# Fitting a nanobody to a phage tail assembly chaperone

A surface that mixes greasy side chains with exposed backbone and polar groups poses a chemical problem: a binder must cover the former without stranding the hydrogen-bonding groups it strips of water. The target here, phage tail assembly chaperone protein E (or 41 or 14) from Aureimonas phyllosphaerae, possibly a single domain of it, presented such a surface. All structures and binding outcomes were computed, not measured.

Target sequence: MRIDFTRTLQSINGVPLALEVNEDGTVKTPATLGSVATTAVMAPRVVNGETQAASGPEALRALSLSLRIYEATEPLEITAEDVVYLKERIAEHWTLPIVVGRAWQMLEGA

Starting nanobody: QVQLVESGGGLVQPGRSLRLSCAASGYHIGGSLVAWYRQAPGKQRELVASIELAVYINYADSVKGRFTISRDNGKNTVYLQMNSLKPEDTAVYYCNVKKGDYWGQGTQVTVSS

Backbone model:
Amino acid sequence: MRIDFTRTLQSINGVPLALEVNEDGTVKTPATLGSVATTAVMAPRVVNGETQAASGPEALRALSLSLRIYEATEPLEITAEDVVYLKERIAEHWTLPIVVGRAWQMLEGA
Amino acid sequence: QVQLVESGGGLVQPGRSLRLSCAASGYHIGGSLVAWYRQAPGKQRELVASIELAVYINYADSVKGRFTISRDNGKNTVYLQMNSLKPEDTAVYYCNVKKGDYWGQGTQVTVSS
Repeated sequence: MRIDFTRTLQSINGVPLALEVNEDGTVKTPATLGSVATTAVMAPRVVNGETQAASGPEALRALSLSLRIYEATEPLEITAEDVVYLKERIAEHWTLPIVVGRAWQMLEGA
Repeated sequence: QVQLVESGGGLVQPGRSLRLSCAASGYHIGGSLVAWYRQAPGKQRELVASIELAVYINYADSVKGRFTISRDNGKNTVYLQMNSLKPEDTAVYYCNVKKGDYWGQGTQVTVSS
């Protein structure tokens, strides 16, 4: 499945969500699928309020996937298993429905 | 291995300003939900401000219009600009990353004549 991780996440009315704003309030750095995905998978995993130690294989998976996403300038081929993994980590990490919903839409091919 | 370090506290006179910093290591903050809390002696810890992404921000009523939370993506740091400080702002200020419930050691802010 080919996923474009450079796509910007947008509000309901189509304005890019901002990771950073300028002093005048305009968007300086938009939030992208890549930025929200890599932030989520590289964060410590928390289940029921408890931080989980990553196994070596899980840490390698998260790092390898993050590096591929970070470096991608074109749509990236990822497995169905990795799509499920990204969706799970994004939903665990982010609290805003607009972030999780937009990221899930993009990971589902919309 | 996640470490949050607050800095920028100190003793200041009423009406002055301070800027607190929360720098993270072992954790890439990005746009993640970060909050400032404070705790005065003998009182419960209270939320001061929170930020997710750049603009999803909440403030306690007692600090609205005087305090501004912001983030710097390149420095992995969240700030609290505290203007028009009052004696009732005297507290230890703590940075918190909501997911994982990580806390810094705190930085003392004292507003006194």

Numbering runs sequentially along each chain, not by an antibody scheme. Each design was made from, and compared with, the incumbent, the best design up to that point.

In the starting model, the binder's CDR2 lay against the target's Leu17 to Val21 and Trp94 to Val99. CDR1 and CDR3 met the target around His93 and Pro44.

## G31M+L53W

For G31M+L53W, predicted binding was far weaker than the incumbent's. The binder's Gly31, in CDR1, had grazed the target's Leu19 and Trp94, while Leu53, in CDR2, nestled among the target's Leu17, Trp94, Leu96 and Val99. The variant could not be placed reliably. Both substitutions added bulk near the same target tryptophan, so crowding was plausible, though neither could be blamed individually.

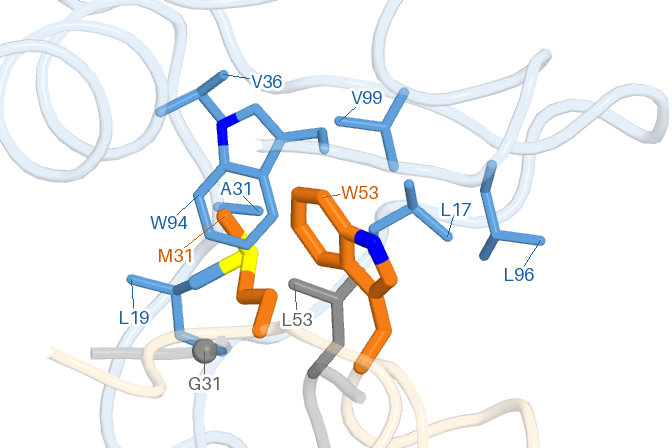
G31M+L53W near the target's Leu17, Leu19, Trp94 and Leu96, with old side chains gray, new ones orange and target residues blue. In every panel, a dashed line is a polar contact in that particular model; the text counts only contacts that most of the models share.

## S32D+K99T

The S32D+K99T variant was predicted to bind less tightly than the incumbent. The binder's Ser32 had hydrogen-bonded to the target's His93, while Lys99, in CDR3, lay along that histidine and bonded to the backbone of the target's Glu92. No dependable arrangement emerged. Threonine lacks lysine's reach, and aspartate brought negative charge toward the glutamate's neighborhood; either might have mattered.

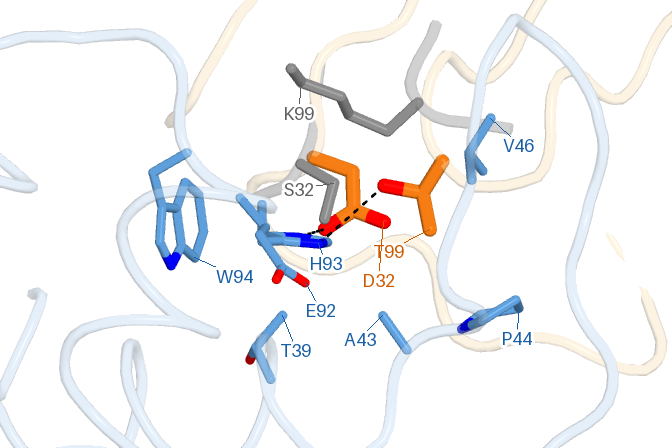
S32D+K99T beside the target's Glu92, His93 and Trp94.

## L53I

With L53I, the binder was expected to bind much less tightly. The binder's leucine had occupied the hydrophobic patch around the target's Trp94 and Leu96, but its isomer yielded no trustworthy complex. Isoleucine is equally large and similarly greasy, yet branches nearer the backbone. The inference was that this patch selected for shape as well as hydrophobicity.

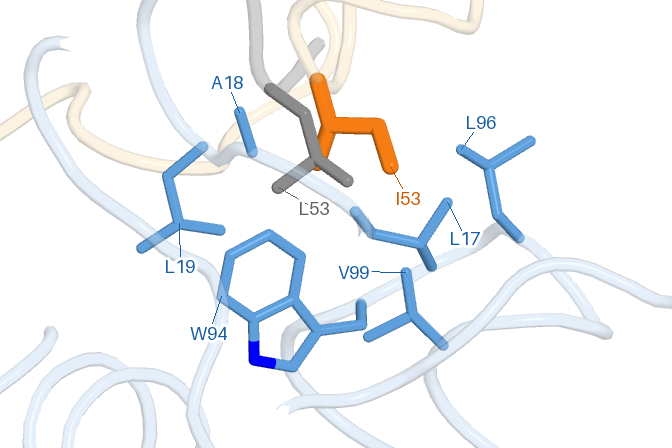
L53I among the target's Leu17, Trp94, Leu96 and Val99.

## K98L

The predicted effect of K98L on binding was favorable. The binder's Lys98, in CDR3, had no consistent partner, whereas leucine rested against the target's Pro44. Nearby, the binder's Asp101 gained hydrogen bonds to the side chain and backbone of the target's Thr51. A nonpolar side chain probably suited the proline ring better than a charged one, and may have helped seat the loop. This design became the incumbent.

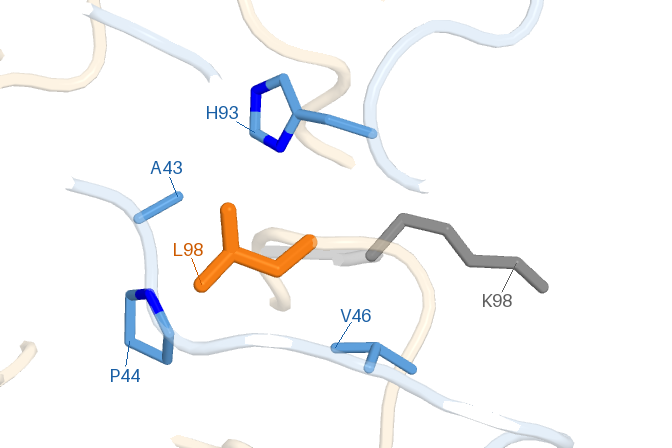
K98L near the target's Ala43, Pro44 and Val46, with the old binder laid onto the new pose.

## S32D+Y56H

S32D+Y56H hurt predicted binding badly. The binder's Ser32 had bonded to the target's His93, and Tyr56, in CDR2, had covered the target's Leu96. The new interface was too uncertain to read. Histidine offers a leucine a smaller, more polar ring, but this was also another setback involving Asp32, so the responsibility remained unresolved.

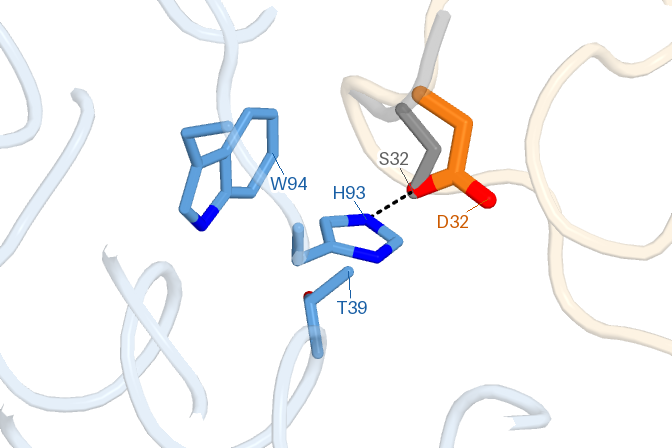
S32D beside the target's Thr39, His93 and Trp94.

## L33F+A54D

For L33F+A54D, modelled binding was weaker than the incumbent's. In CDR1, Phe33 made fuller contact with the target's Thr95 than leucine had. In CDR2, Ala54 had formed a backbone-to-backbone hydrogen bond with the target's Ala18 and touched Ala18, Glu20 and Val21. Asp54 bonded instead to the backbone of the target's Val21 and lay against Glu20.

Other contacts appeared, including one between the binder's Leu53 and the target's Leu19. Losing the backbone pairing and bringing like charges together may have outweighed them, although the phenylalanine could also have contributed.

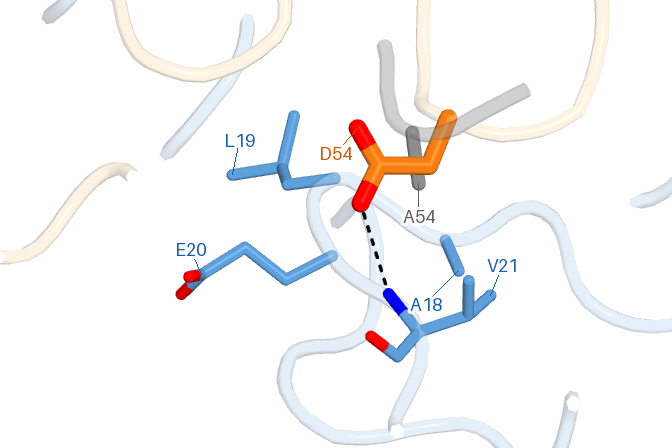
A54D along the target's Ala18, Leu19, Glu20 and Val21.

## Y27L+L98I

The Y27L+L98I variant was predicted to bind far less tightly than the incumbent. The binder's Tyr27, in CDR1, had covered the target's Ala43 and Pro44 and hydrogen-bonded to His93; the binder's Leu98 touched the same proline. No credible docking resulted. The pair removed an aromatic ring and its hydroxyl while reshaping the proline's other partner, perhaps undermining that patch from both sides.

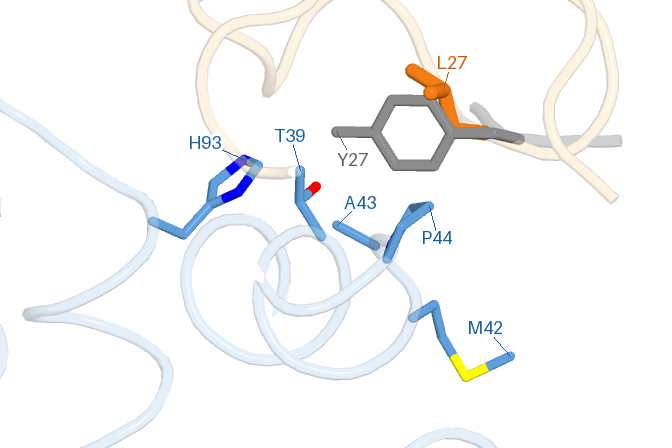
Y27L near the target's Ala43, Pro44 and His93, with the variant laid onto the earlier design's pose.

## G31F+E52S

With G31F+E52S, much looser binding was expected. The binder's Glu52, in CDR2, had stretched along the target's Trp94, Thr95 and Leu96, bonding to both the side chain and backbone of the threonine. The variant's position was left uncertain. Serine was probably too short for that role, while phenylalanine demanded room where Gly31 had only skimmed the target.

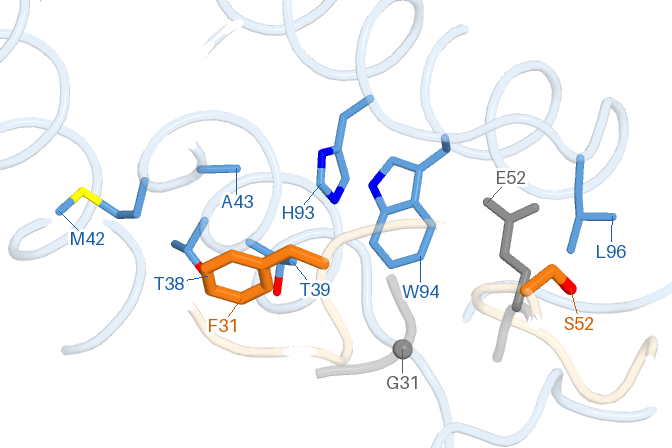
G31F+E52S near the target's Thr39, His93, Trp94 and Leu96, with the variant laid onto the earlier design's pose.

## E52S+G100P

The computed effect of E52S+G100P on binding was strongly unfavorable. The binder again gave up the glutamate that engaged the target's Thr95, and proline replaced a CDR3 glycine that had brushed the target's Gly49. No reliable complex was obtained. The recurrence cast suspicion on Ser52, but proline restricts the backbone and could have distorted CDR3 independently.

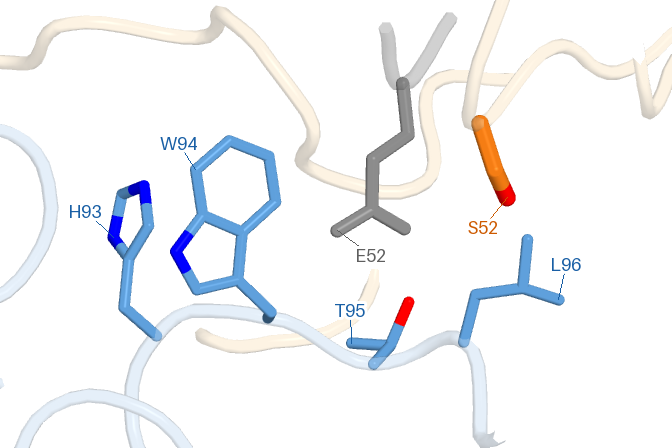
E52S beside the target's Trp94, Thr95 and Leu96.

## V55D+D101N

V55D+D101N hurt predicted binding severely. The binder's Val55 had rested on the target's Val21, whereas Asp55 only grazed the target's Pro16. The binder's Asp101 had touched the target's Glu50 and bonded to Thr51, whereas Asn101 found no lasting partner. Despite some new contacts elsewhere, the binder's Ser32 also lost its bond to the target's His93. Charge may have suited the valine contact poorly, but the substitutions were not separated.

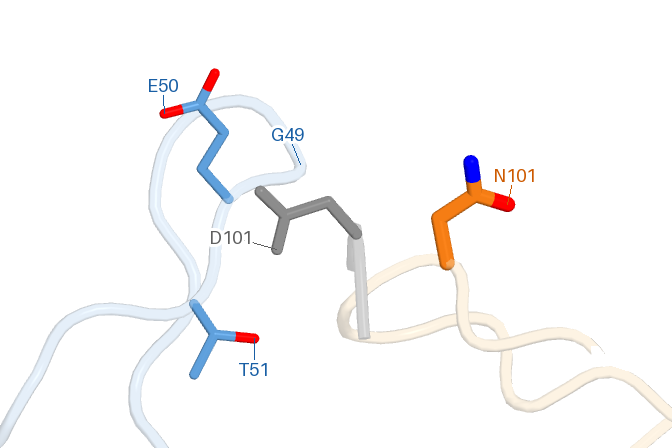
D101N near the target's Gly49, Glu50 and Thr51.

## G31R

For G31R, predicted binding was far weaker than the incumbent's. Where glycine had made only glancing contact, the binder's Arg31 lay against the target's Thr39 and hydrogen-bonded to it, while its backbone bonded to the target's His93. However, the binder lost the bonds from Ser32 to the target's His93 and from Glu52 to the Thr95 side chain. Accommodating a large residue apparently disturbed established interactions, a reading consistent with the methionine and phenylalanine designs.

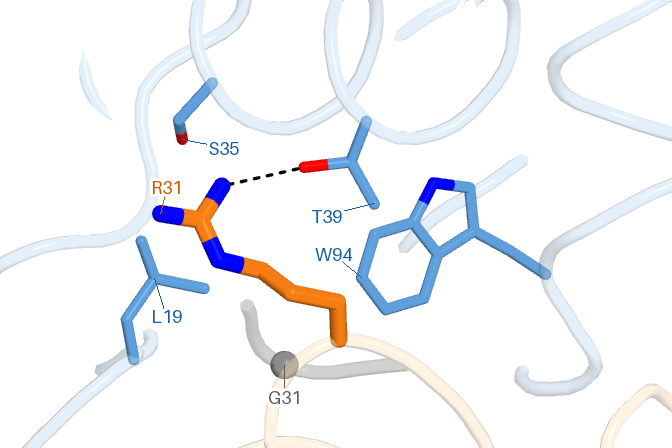
G31R near the target's Leu19, Thr39 and Trp94.

## G30R+D101I

The G30R+D101I variant was predicted to bind more tightly than the incumbent. In CDR1, Gly30 had made no regular contact, but arginine reached a hydrogen bond with the target's helical Thr38. In CDR3, Ile101 traded aspartate's bonds to the target's Thr51 for contact with Val46 and Gly49. The binder's Tyr27 also settled against the target's His93.

Extra reach in CDR1 and nonpolar cover for the target's valine were both plausible benefits, and neither was tested alone. Both substitutions passed into the new incumbent.

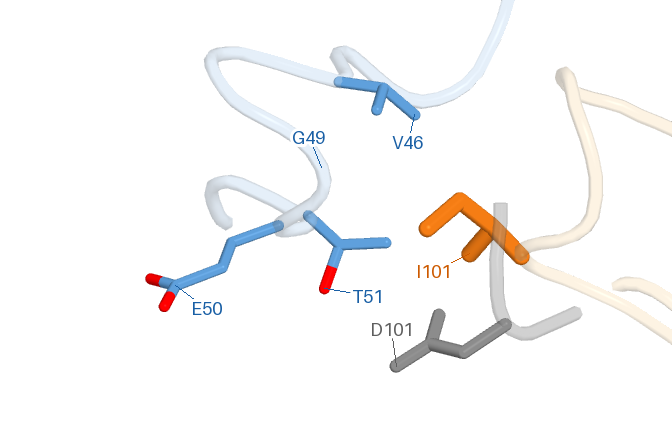
D101I beside the target's Val46, Gly49, Glu50 and Thr51.

## S32R+Y102F

With S32R+Y102F, the binder was expected to bind much less tightly. Its Ser32 had bonded to the target's His93, and Tyr102, in CDR3, had touched the target's Pro44 and Thr51. The variant had no well-defined placement. Phenylalanine kept the ring and dropped only the hydroxyl, making the much larger arginine the likelier, though unproven, cause.

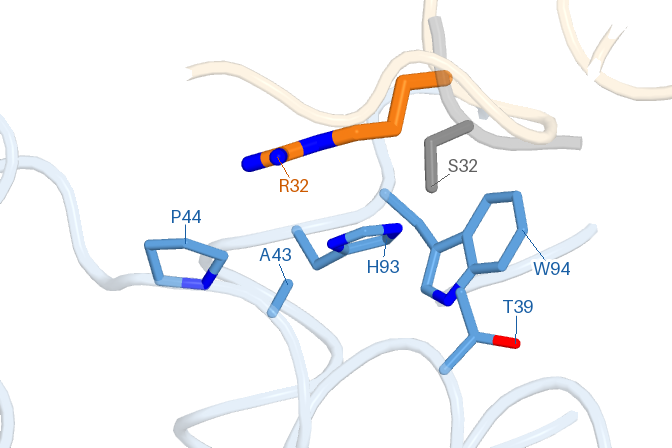
S32R near the target's Thr39, Pro44, His93 and Trp94.

## G31Q+L33E

The predicted effect of G31Q+L33E on binding was strongly unfavorable. The binder's Gly31 had lightly touched the target's Leu19 and Trp94, and Leu33 had skimmed the target's Thr95. The new contacts could not be established. Glutamine again enlarged position 31, while glutamate put charge at a previously nonpolar position; either could have disturbed CDR1.

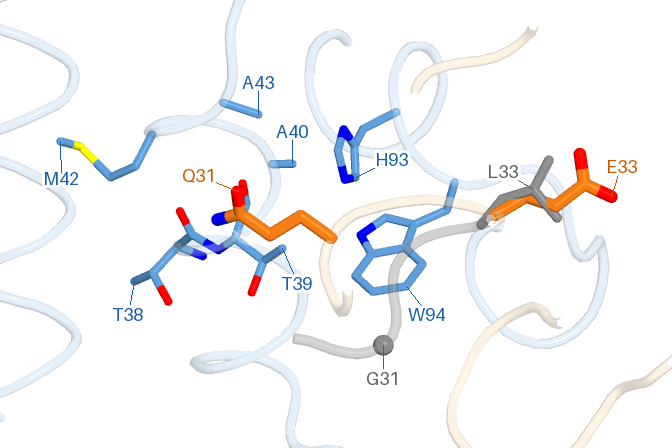
G31Q+L33E near the target's Thr39, His93 and Trp94, with the variant laid onto the earlier design's pose.

## I29L+V55T

I29L+V55T helped predicted binding. In CDR1, Leu29 only grazed the target's Thr39, as isoleucine had, and in CDR2, Thr55 touched the target's Val21 more lightly than valine. Elsewhere, the binder's Tyr27 gained a hydrogen bond to the target's His93, and Arg30 lay against the target's Thr39. The substituted residues' own contacts did not explain the gain, which may have reflected a small adjustment of the loops. This design became the incumbent.

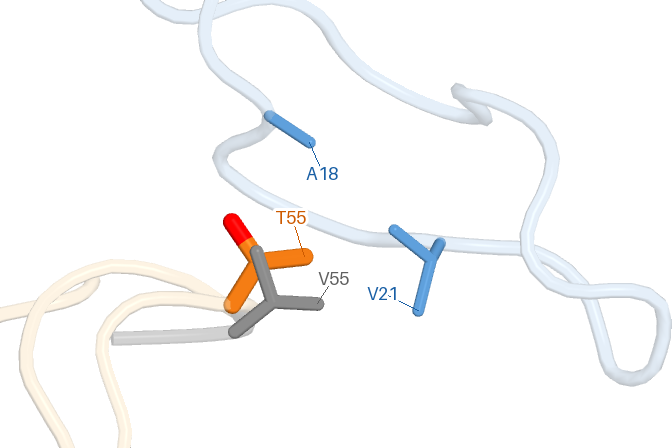
V55T beside the target's Ala18 and Val21.

## L33G

For L33G, computed binding was far weaker than the incumbent's. The binder lost only leucine's faint contact with the target's Thr95, too little to explain the drop. Leucine may have supported the binder's own loop structure, which flexible glycine would do poorly. A residue could evidently matter while scarcely meeting the target.

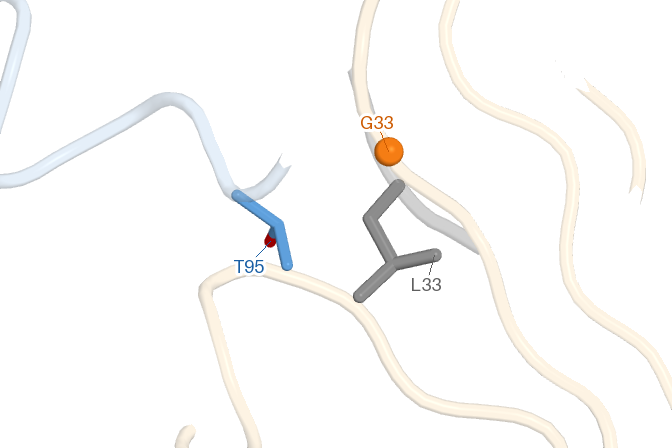
L33G beside the target's Thr95.

## S32Y

The S32Y variant was predicted to bind far less tightly than the incumbent. The binder's Tyr32 replaced serine's hydrogen bond to the target's His93 with ring contacts to Ala43 and His93. Meanwhile, the binder's Tyr27 lost its hold on those same residues. The new ring seemed to have displaced the existing one, and contacts gained with the target's Glu20 did not compensate.

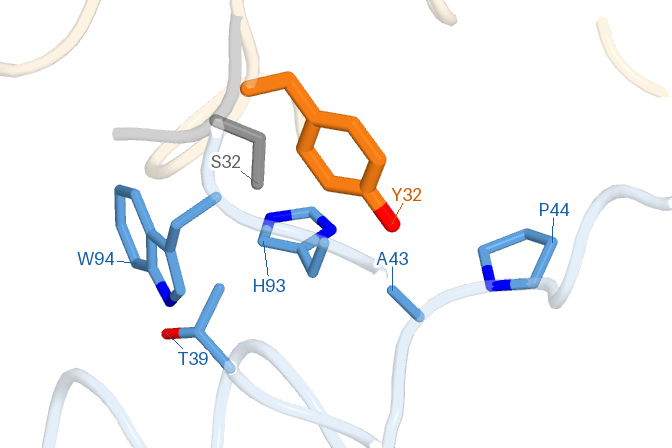
S32Y near the target's Ala43, Pro44 and His93.

## R30T+S32V

With R30T+S32V, much weaker binding was expected. The binder's Thr30 touched the target's Leu19 instead of Thr39, where arginine had rested. The binder's Val32 lay against the target's His93 and Trp94, but its side chain could not hydrogen-bond. Although not isolated here, that loss fitted an inference from all the position 32 variants: the site preferred a small, uncharged hydroxyl.

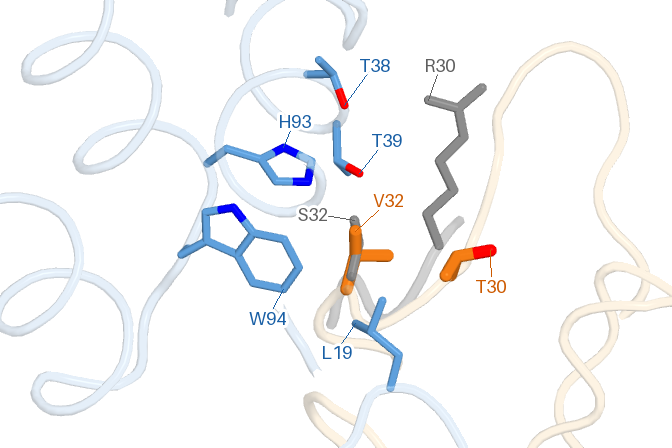
R30T+S32V near the target's Leu19, Thr39, His93 and Trp94.

## What this target wants from a binder

The best design overall carried I29L+G30R+V55T+K98L+D101I. It was predicted to bind far better than the starting nanobody, and its interface was modelled with confidence.

Final sequence: QVQLVESGGGLVQPGRSLRLSCAASGYHLRGSLVAWYRQAPGKQRELVASIELATYINYADSVKGRFTISRDNGKNTVYLQMNSLKPEDTAVYYCNVLKGIYWGQGTQVTVSS

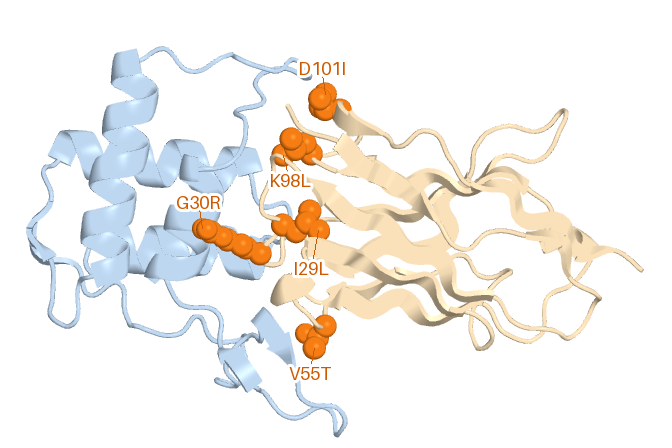
The final complex, with the target pale blue, the binder pale orange and side chains that differ from the start as orange spheres.

The predictions favored preserving the core of CDR2: Leu53 in the target's hydrophobic patch around Trp94 and Leu96, a long hydrogen-bond acceptor at 52 for the target's Thr95, small Ala54 pairing with the target's Ala18 backbone, and aromatic Tyr56 over the target's Leu17, Leu96 and Ile98. Of these, only position 53 was tested alone.

In CDR1, they favored Tyr27 and Ser32 sharing the target's His93, with glycine at 31, leucine at 33 and the long Arg30 reaching the target's Thr39. In CDR3, they favored nonpolar Leu98 and Ile101 against the target's Pro44 to Gly49 loop, with Lys99 bonding to the target's Glu92 backbone and Tyr102 beside its Thr51. Support for Arg30 and Ile101, as for Leu29 and Thr55, came only from paired substitutions.

The predictions argued against bulk at binder positions 31 and 32, branching near the backbone at 53, removal of the side chain at 33 and, less directly, negative charge at 32, 54 or 55. They favored new contacts that left the binder's hydrogen bonds to the target's His93 and Thr95 intact.